Reading a nanobody interface with a DUF2267 protein

The target is a DUF2267 domain-containing protein from unclassified Nitrospirota, possibly just one domain of it. All structures here are computer models, and every effect on binding is predicted from them rather than measured.

Target sequence: MKYDDFAQFVKERTRFRSDEDANRAISSVIELLGQRISSSQAVDIAAALPPEVRPYLMQRVQTPEAEPFALEKFLSAVGERTGVDRAAAGEQARAVLSVVGEWLPREELRDTLAQLPNEMRGFFEWMKKAA

Starting nanobody: QVQLVESGGGLVQAGGSLRLSCAASGYTDSIPYLGWYRQAPGKERELVAGIFISDGLIYYADSVKGRFTISRDNAKNTVYLQMNSLKPEDTAVYYCAAKGGFGPSVKYWGQGTQVTVSS

In silico complex, binder last:
């Protein structure tokens, strides 16, 4: 599976000023996702994703955090990395995560959702339901 | 049919070394991933180290970084785990796994090889 196709699907879901900005949003969201899932789940996801994004997913794999505002922290980090406000960070995260969800086999998506904090799980499921 | 055969386990004193091998056969397409997992008594199976075949990206669990090295021999379709500075906490059954080339999420497992590290 080619990165250019992945990136094109992301760009179809929200607007970016440039290809560079789209690439930055992809890498930022994927890296932050990796911080919220187990190493075993990250490997399964990374194997299905384009090779160009695998390092971002595997770079910072951690145990899940018990934070009351994990989604807020996630979106804040996206916005800081991509230079956009909270609303735009939400749109960028939604675009990337929905393409990830469509790229994954259903079983791996289910396993990924089980590892997320409830707040982030709801966000991810909301995007899947809209599809 | 994809088959994975582990070898190289055994009994070793703390501080010692072992080298595990995983011979993979039955592949008709490239396999994107091979990895080592372990399961200690009463615990869940955990990822120890993995390698993505197409790009050579390597992952290590924090508990083994600097002590374990994963490598492969493409000519023999074999993956190795060099385990140095072994600790009693490394005692487990070690499994090789491959993520398959057919269908979306097929993962194949070896039968496992016992590693016992005595204090």
């Amino acid at each position: 599976m080619k990165y250019d196709d992945f990136a094109q699907f992301v760009k179809e879901r929200t607007r970016f000023r440039s290809d560079e900005d789209a690439n930055r949003a992809i890498s930022s969201v994927i890296e932050l996702l990796g911080q919220r899932i187990s190493s075993s789940q990250a490997v399964d996801i990374a194997a299905a994703l384009p090779p160009e994004v695998r390092p971002y997913l595997m770079q910072r794999v951690q145990t899940p955090e018990a934070e009351p505002f994990a989604l807020e922290k996630f979106l804040s980090a996206v916005g800081e990395r991509t230079g956009v406000d909270r609303a735009a960070a939400g749109e960028q995260a939604r675009a990337v995560l929905s393409v990830v969800g469509e790229w994954l086999p259903r079983e791996e998506l289910r396993d990924t959702l089980a590892q997320l904090p409830n707040e982030m799980r709801g966000f991810f499921e909301w995007m899947k339901k809209a599809a | 049919q994809v088959q994975l055969v582990e070898s190289g386990g055994g009994l070793v004193q703390a501080g010692g070394s072992l080298r595990l091998s995983c011979a993979a056969s039955g592949y008709t397409d490239s396999i994107p991933y091979l990895g080592w997992y372990r399961q200690a008594p009463g615990k869940e199976r955990e990822l120890v180290a993995g390698i993505f075949i197409s790009d050579g990206l390597i992952y290590y669990a924090d508990s083994v970084k600097g002590r374990f090295t994963i490598s492969r021999d493409n000519a023999k379709n074999t993956v190795y785990l060099q385990m140095n500075s072994l600790k009693p906490e490394d005692t487990a059954v070690y499994y090789c796994a491959a993520k398959g080339g057919f269908g979306p999420s097929v993962k194949y497992w070896g039968q496992g090889t016992q590693v016992t590290v005595s204090s």

Numbering runs sequentially along each chain, without an antibody scheme. The nanobody sits on a largely helical surface. Its Tyr33, Phe52, Leu57 and Tyr59, with framework Leu47, cover a patch spanning target Ser39 to Met58. Binder Asp55 forms a salt bridge with target Arg54, while binder Lys99 and Lys107 pair with target Glu108 and Asp44, respectively. Each round edits the parent sequence, meaning the best design so far.

1. Problem: What does Asp55Lys in CDR2 do? Solution: The modelled interaction gets much weaker. Asp55 lies against target Pro51 and pairs with target Arg54, whereas the lysine variant has no reliable pose. A positive charge facing arginine probably turns attraction into repulsion.

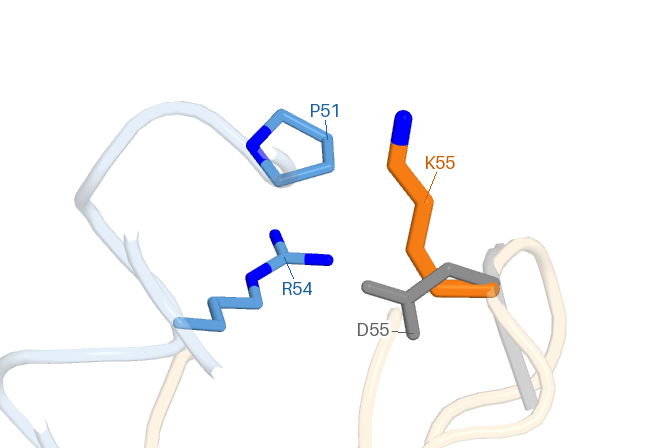
Asp55Lys overlaid on the parent's pose near target Pro51 and Arg54, with the old side chain gray, the new one orange and target residues blue. Each close-up shows one of several predicted models, with close polar atoms joined by dashes; only those that persist from model to model count as bonds in the text.

2. Problem: How does Asp55Thr fare? Solution: It is predicted to be very harmful. The binder's placement becomes uncertain. Threonine is small and polar but cannot form the salt bridge with target Arg54, so avoiding repulsion is apparently not enough.

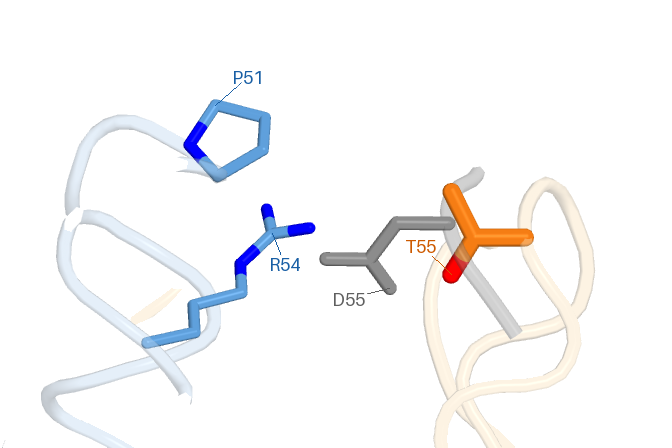
Asp55Thr overlaid on the parent's pose beside target Pro51 and Arg54.

3. Problem: And Asp55Tyr? Solution: The modelled interaction is far weaker. No dependable pose emerges. A ring could in principle stack on target Pro51 or Arg54, but these substitutions together suggest a need for negative charge. The parent keeps Asp55.

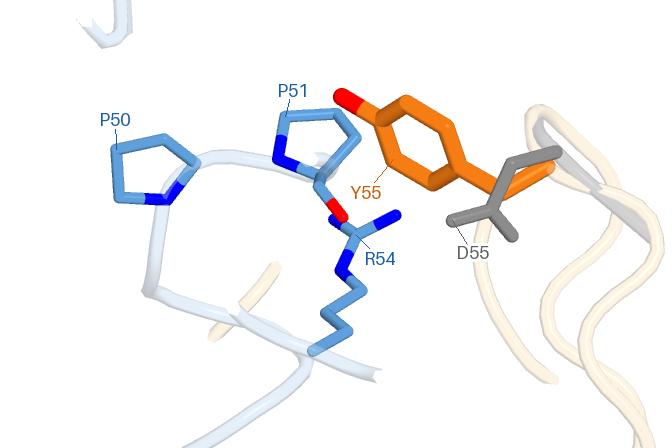
Asp55Tyr overlaid on the parent's pose near target Pro50, Pro51 and Arg54.

4. Problem: What follows from Tyr33Ala in CDR1? Solution: The edit is predicted to be harmful. Tyrosine rests on target Val43, and alanine leaves the pose unresolved, plausibly because a methyl group covers too little of that nonpolar side chain. Tyr33 stays.

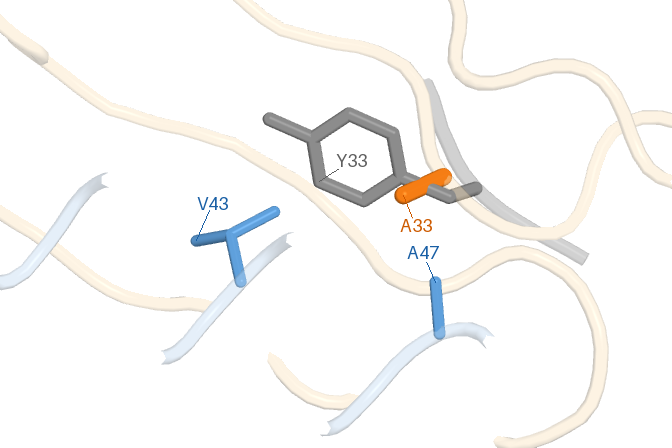
Tyr33Ala with target Val43 and Ala47.

5. Problem: What happens with Lys99Arg in CDR3? Solution: The modelled interaction weakens sharply. Lysine lies along target Asp44 and Ala47 and pairs with target Glu108. Arginine preserves the charge yet yields no trustworthy pose, so its broad, flat tip may fit poorly. Lys99 stays.

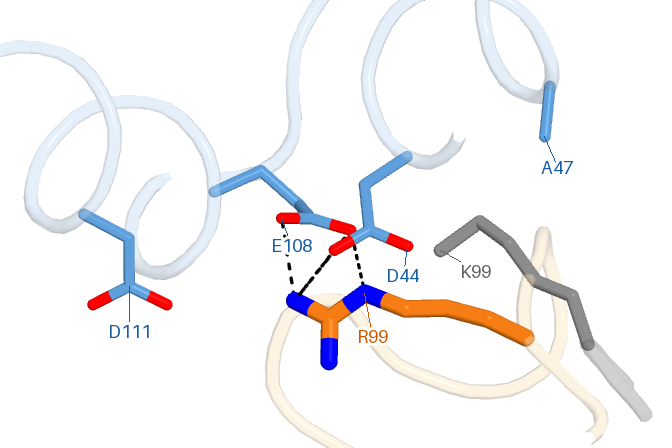
Lys99Arg among target Asp44, Ala47, Glu108 and Asp111.

6. Problem: What is the effect of Pro32Val in CDR1? Solution: The modelled interaction gets stronger. Proline only grazes target Ala47, while valine settles against it. That nonpolar contact seems to outweigh the loss of a hydrogen bond from binder Ser54 to target Arg54. Val32 joins the parent sequence.

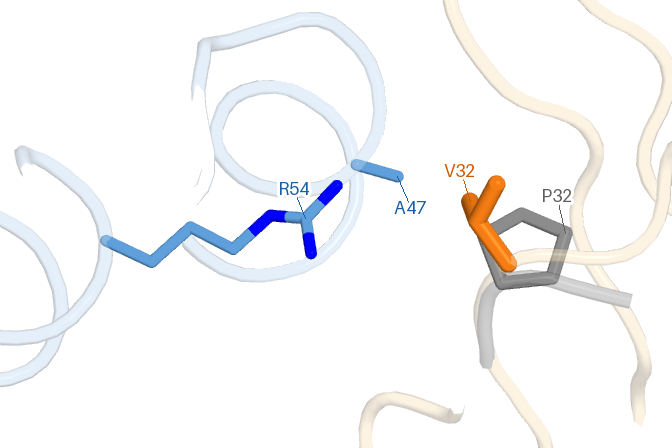
Pro32Val beside target Ala47 and Arg54.

7. Problem: How does Pro104Ala in CDR3 turn out? Solution: It is predicted to be helpful. Proline merely brushes target Pro105, whereas alanine sits against target Ala47, and binder Lys107 gains packing with target Asp44. Removing the rigid ring may let the loop settle. Ala104 is carried forward.

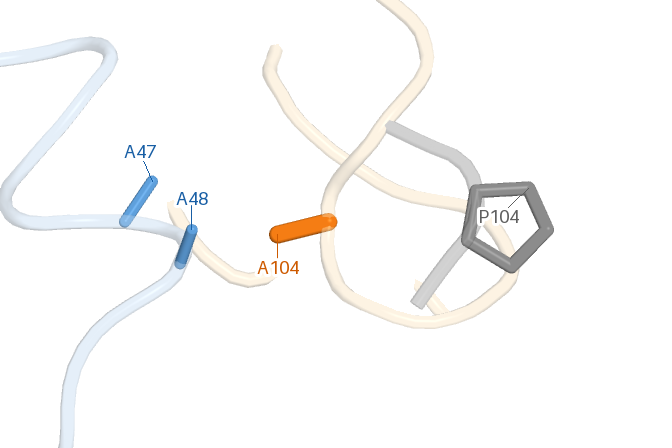
Pro104Ala near target Ala47 and Ala48, with the old binder overlaid on the new pose.

8. Problem: What does Ala104Gly do? Solution: The edit is predicted to be harmless, with no clear gain. Contact with target Ala47 fades, while binder Lys99 gains a salt bridge to target Asp44. These may offset each other, or losing proline may matter more than having a methyl group. Ala104 stays.

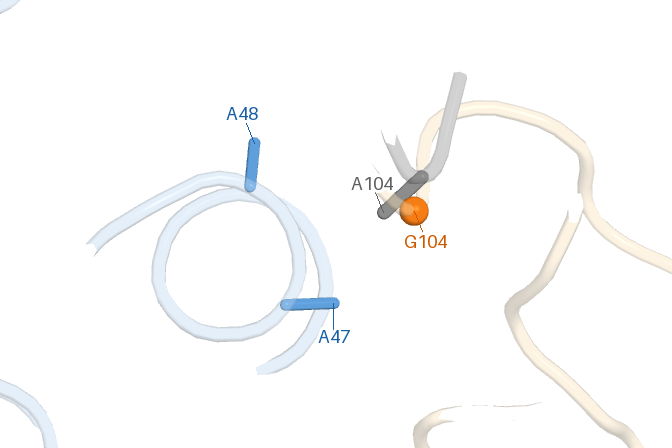
Ala104Gly beside target Ala47 and Ala48.

9. Problem: What comes of Phe52Tyr with Ser54Arg, both in CDR2? Solution: Together they make the modelled interaction much weaker. Phe52 nestles among target Val43, Ala46, Ala47 and Arg54, while Ser54 skims target Pro51 and Arg54. The variant has no settled pose. A buried hydroxyl or repulsion between arginines could be responsible, and neither edit is kept.

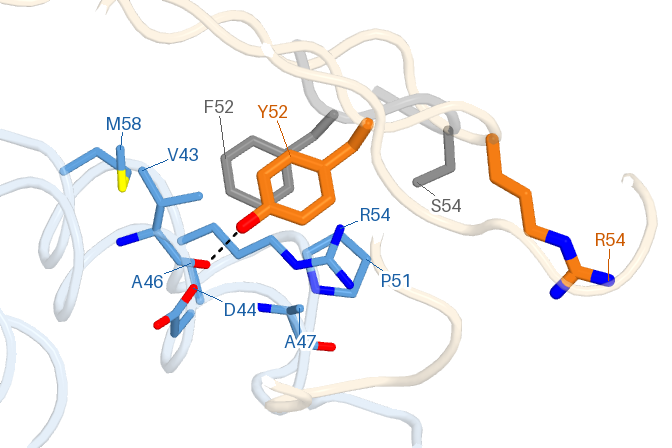
Phe52Tyr and Ser54Arg with target residues including Val43, Ala47, Pro51 and Arg54.

10. Problem: What if Phe52Tyr comes with Tyr59Leu, also in CDR2? Solution: This pair is predicted to be very harmful. The parent's Tyr59 lies against target Ser39 and Met58, but the variant cannot be placed confidently. Phe52Tyr recurs and is therefore suspect, although it is never tested alone and losing the ring at 59 could also matter. The parent stands.

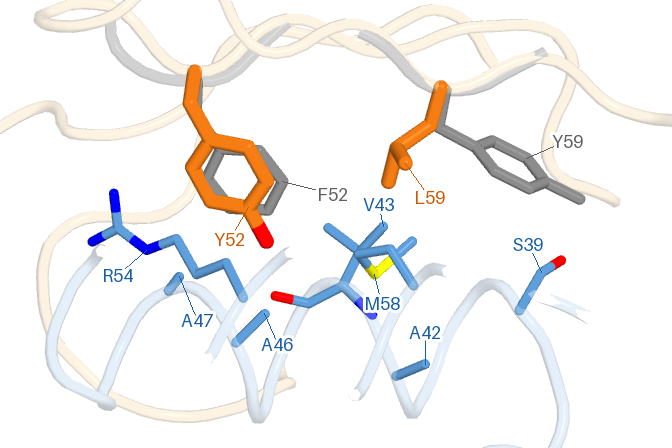
Phe52Tyr and Tyr59Leu overlaid on the parent's pose near target Ser39, Val43, Ala47 and Met58.

11. Problem: How does Tyr33Leu compare with the parent? Solution: The modelled interaction gets far weaker. Leucine still meets target Val43, and binder Phe102 gains contact with target Trp103. However, binder Leu47 loses its packing on target Ser39, as does binder Lys107 on target Asp44. Tyrosine's shape may help seat the wider interface, and it is retained.

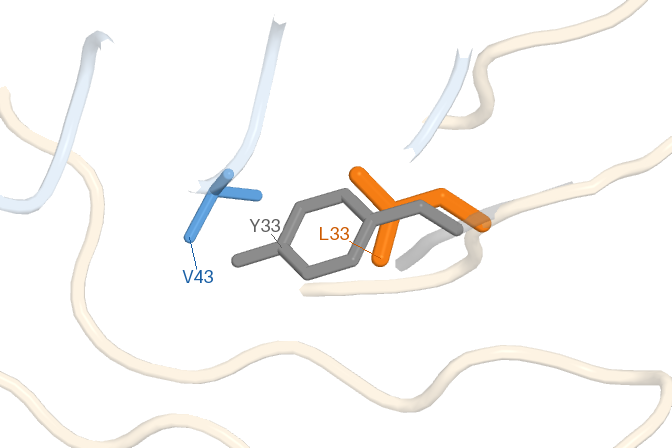
Tyr33Leu beside target Val43.

12. Problem: What does Ser54Trp do in CDR2? Solution: The modelled interaction is essentially unchanged. Serine hardly reaches target Pro51 and Arg54, and tryptophan makes no lasting contact, though binder Asp55 regains packing with Pro51. This position seems peripheral enough to tolerate bulk. Ser54 stays.

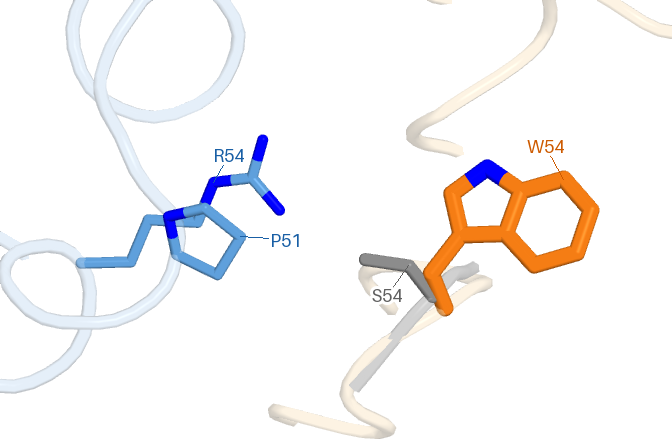
Ser54Trp near target Pro51 and Arg54.

13. Problem: What results from Asp55Glu in CDR2 with Gly103Lys in CDR3? Solution: The modelled interaction strengthens. Glutamate keeps the salt bridge to target Arg54 and, perhaps through its extra length, adds packing against target Pro51. Glycine only grazes target Ala48, while lysine lightly touches target Ala48, Glu102, Trp103 and Pro105. Neither edit can be credited alone, and both enter the parent sequence.

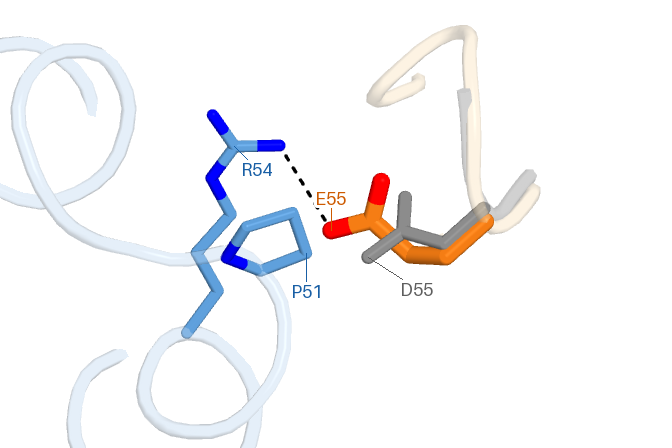
Asp55Glu with target Pro51 and Arg54.

14. Problem: How does Val32Asn fare alongside Ser54Trp? Solution: The combination is predicted to be very harmful. The pose moves, polar asparagine only brushes target Ala47 and Arg54, and tryptophan again finds no steady partner. Since Ser54Trp is neutral on the previous parent, losing valine's packing against Ala47 is the likelier cause. Both edits are dropped.

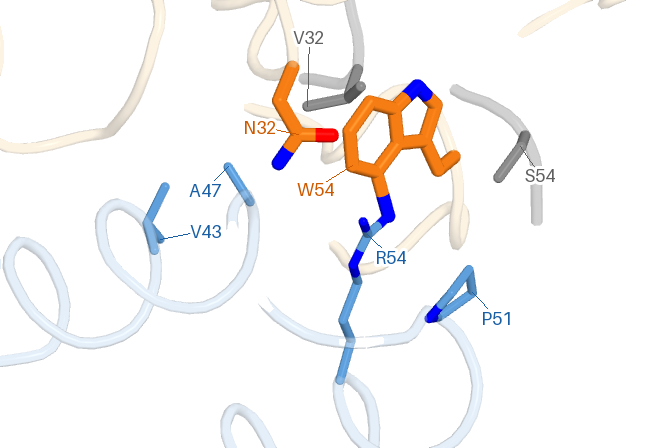
Val32Asn and Ser54Trp near target Val43, Ala47, Pro51 and Arg54.

15. Problem: What do Val32Ile and Tyr33Arg do together? Solution: The modelled interaction becomes much weaker. Isoleucine maintains contact with target Ala47, and arginine keeps target Val43 while adding a salt bridge to target Asp44. Yet the binder shifts: its Leu47 and Tyr59 leave target Ser39, and its Phe52 leaves Val43, which Tyr59 now meets. Earlier results at 33 suggest the lost tyrosine is responsible, though isoleucine may contribute. Neither is kept.

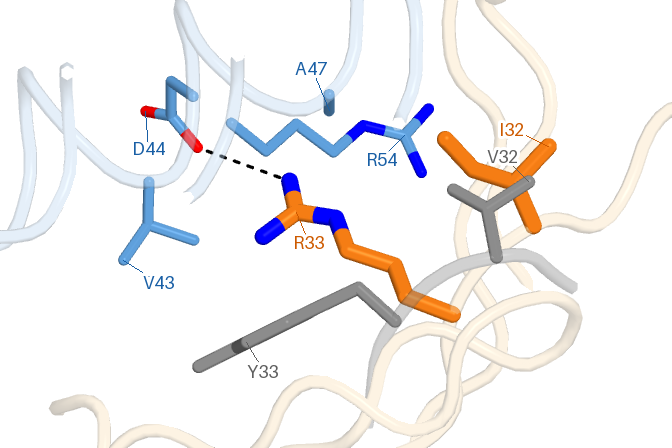
Val32Ile and Tyr33Arg among target Val43, Asp44, Ala47 and Arg54.

The best design is the round 13 sequence, carrying Pro32Val, Asp55Glu, Gly103Lys and Pro104Ala. Its modelled interaction is far stronger than the starting design's, and its pose is predicted with confidence.

Final nanobody: QVQLVESGGGLVQAGGSLRLSCAASGYTDSIVYLGWYRQAPGKERELVAGIFISEGLIYYADSVKGRFTISRDNAKNTVYLQMNSLKPEDTAVYYCAAKGGFKASVKYWGQGTQVTVSS

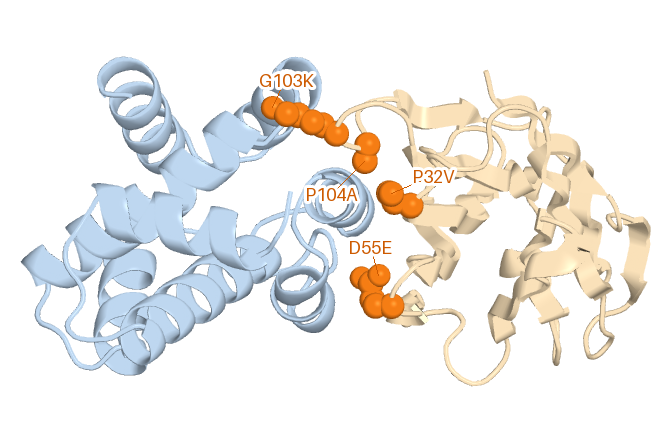
The final complex, with the target pale blue, the binder pale orange and side chains that differ from the start as orange spheres.

For this target, the predictions favor nonpolar coverage flanked by matched charges. On the binder, they favor valine at 32 against target Ala47, tyrosine at 33 against target Val43, and alanine or glycine over proline at 104. Phe52, Leu47, Leu57 and Tyr59 complete the coverage from target Ser39 to Met58, though none is tested alone. Position 55 appears to need an acid facing target Arg54, while lysines at 99 and 107 meet target Glu108 and Asp44. The predictions argue against removing that acid, replacing Tyr33 or substituting arginine at 99, and more tentatively against asparagine at 32 or tyrosine at 52.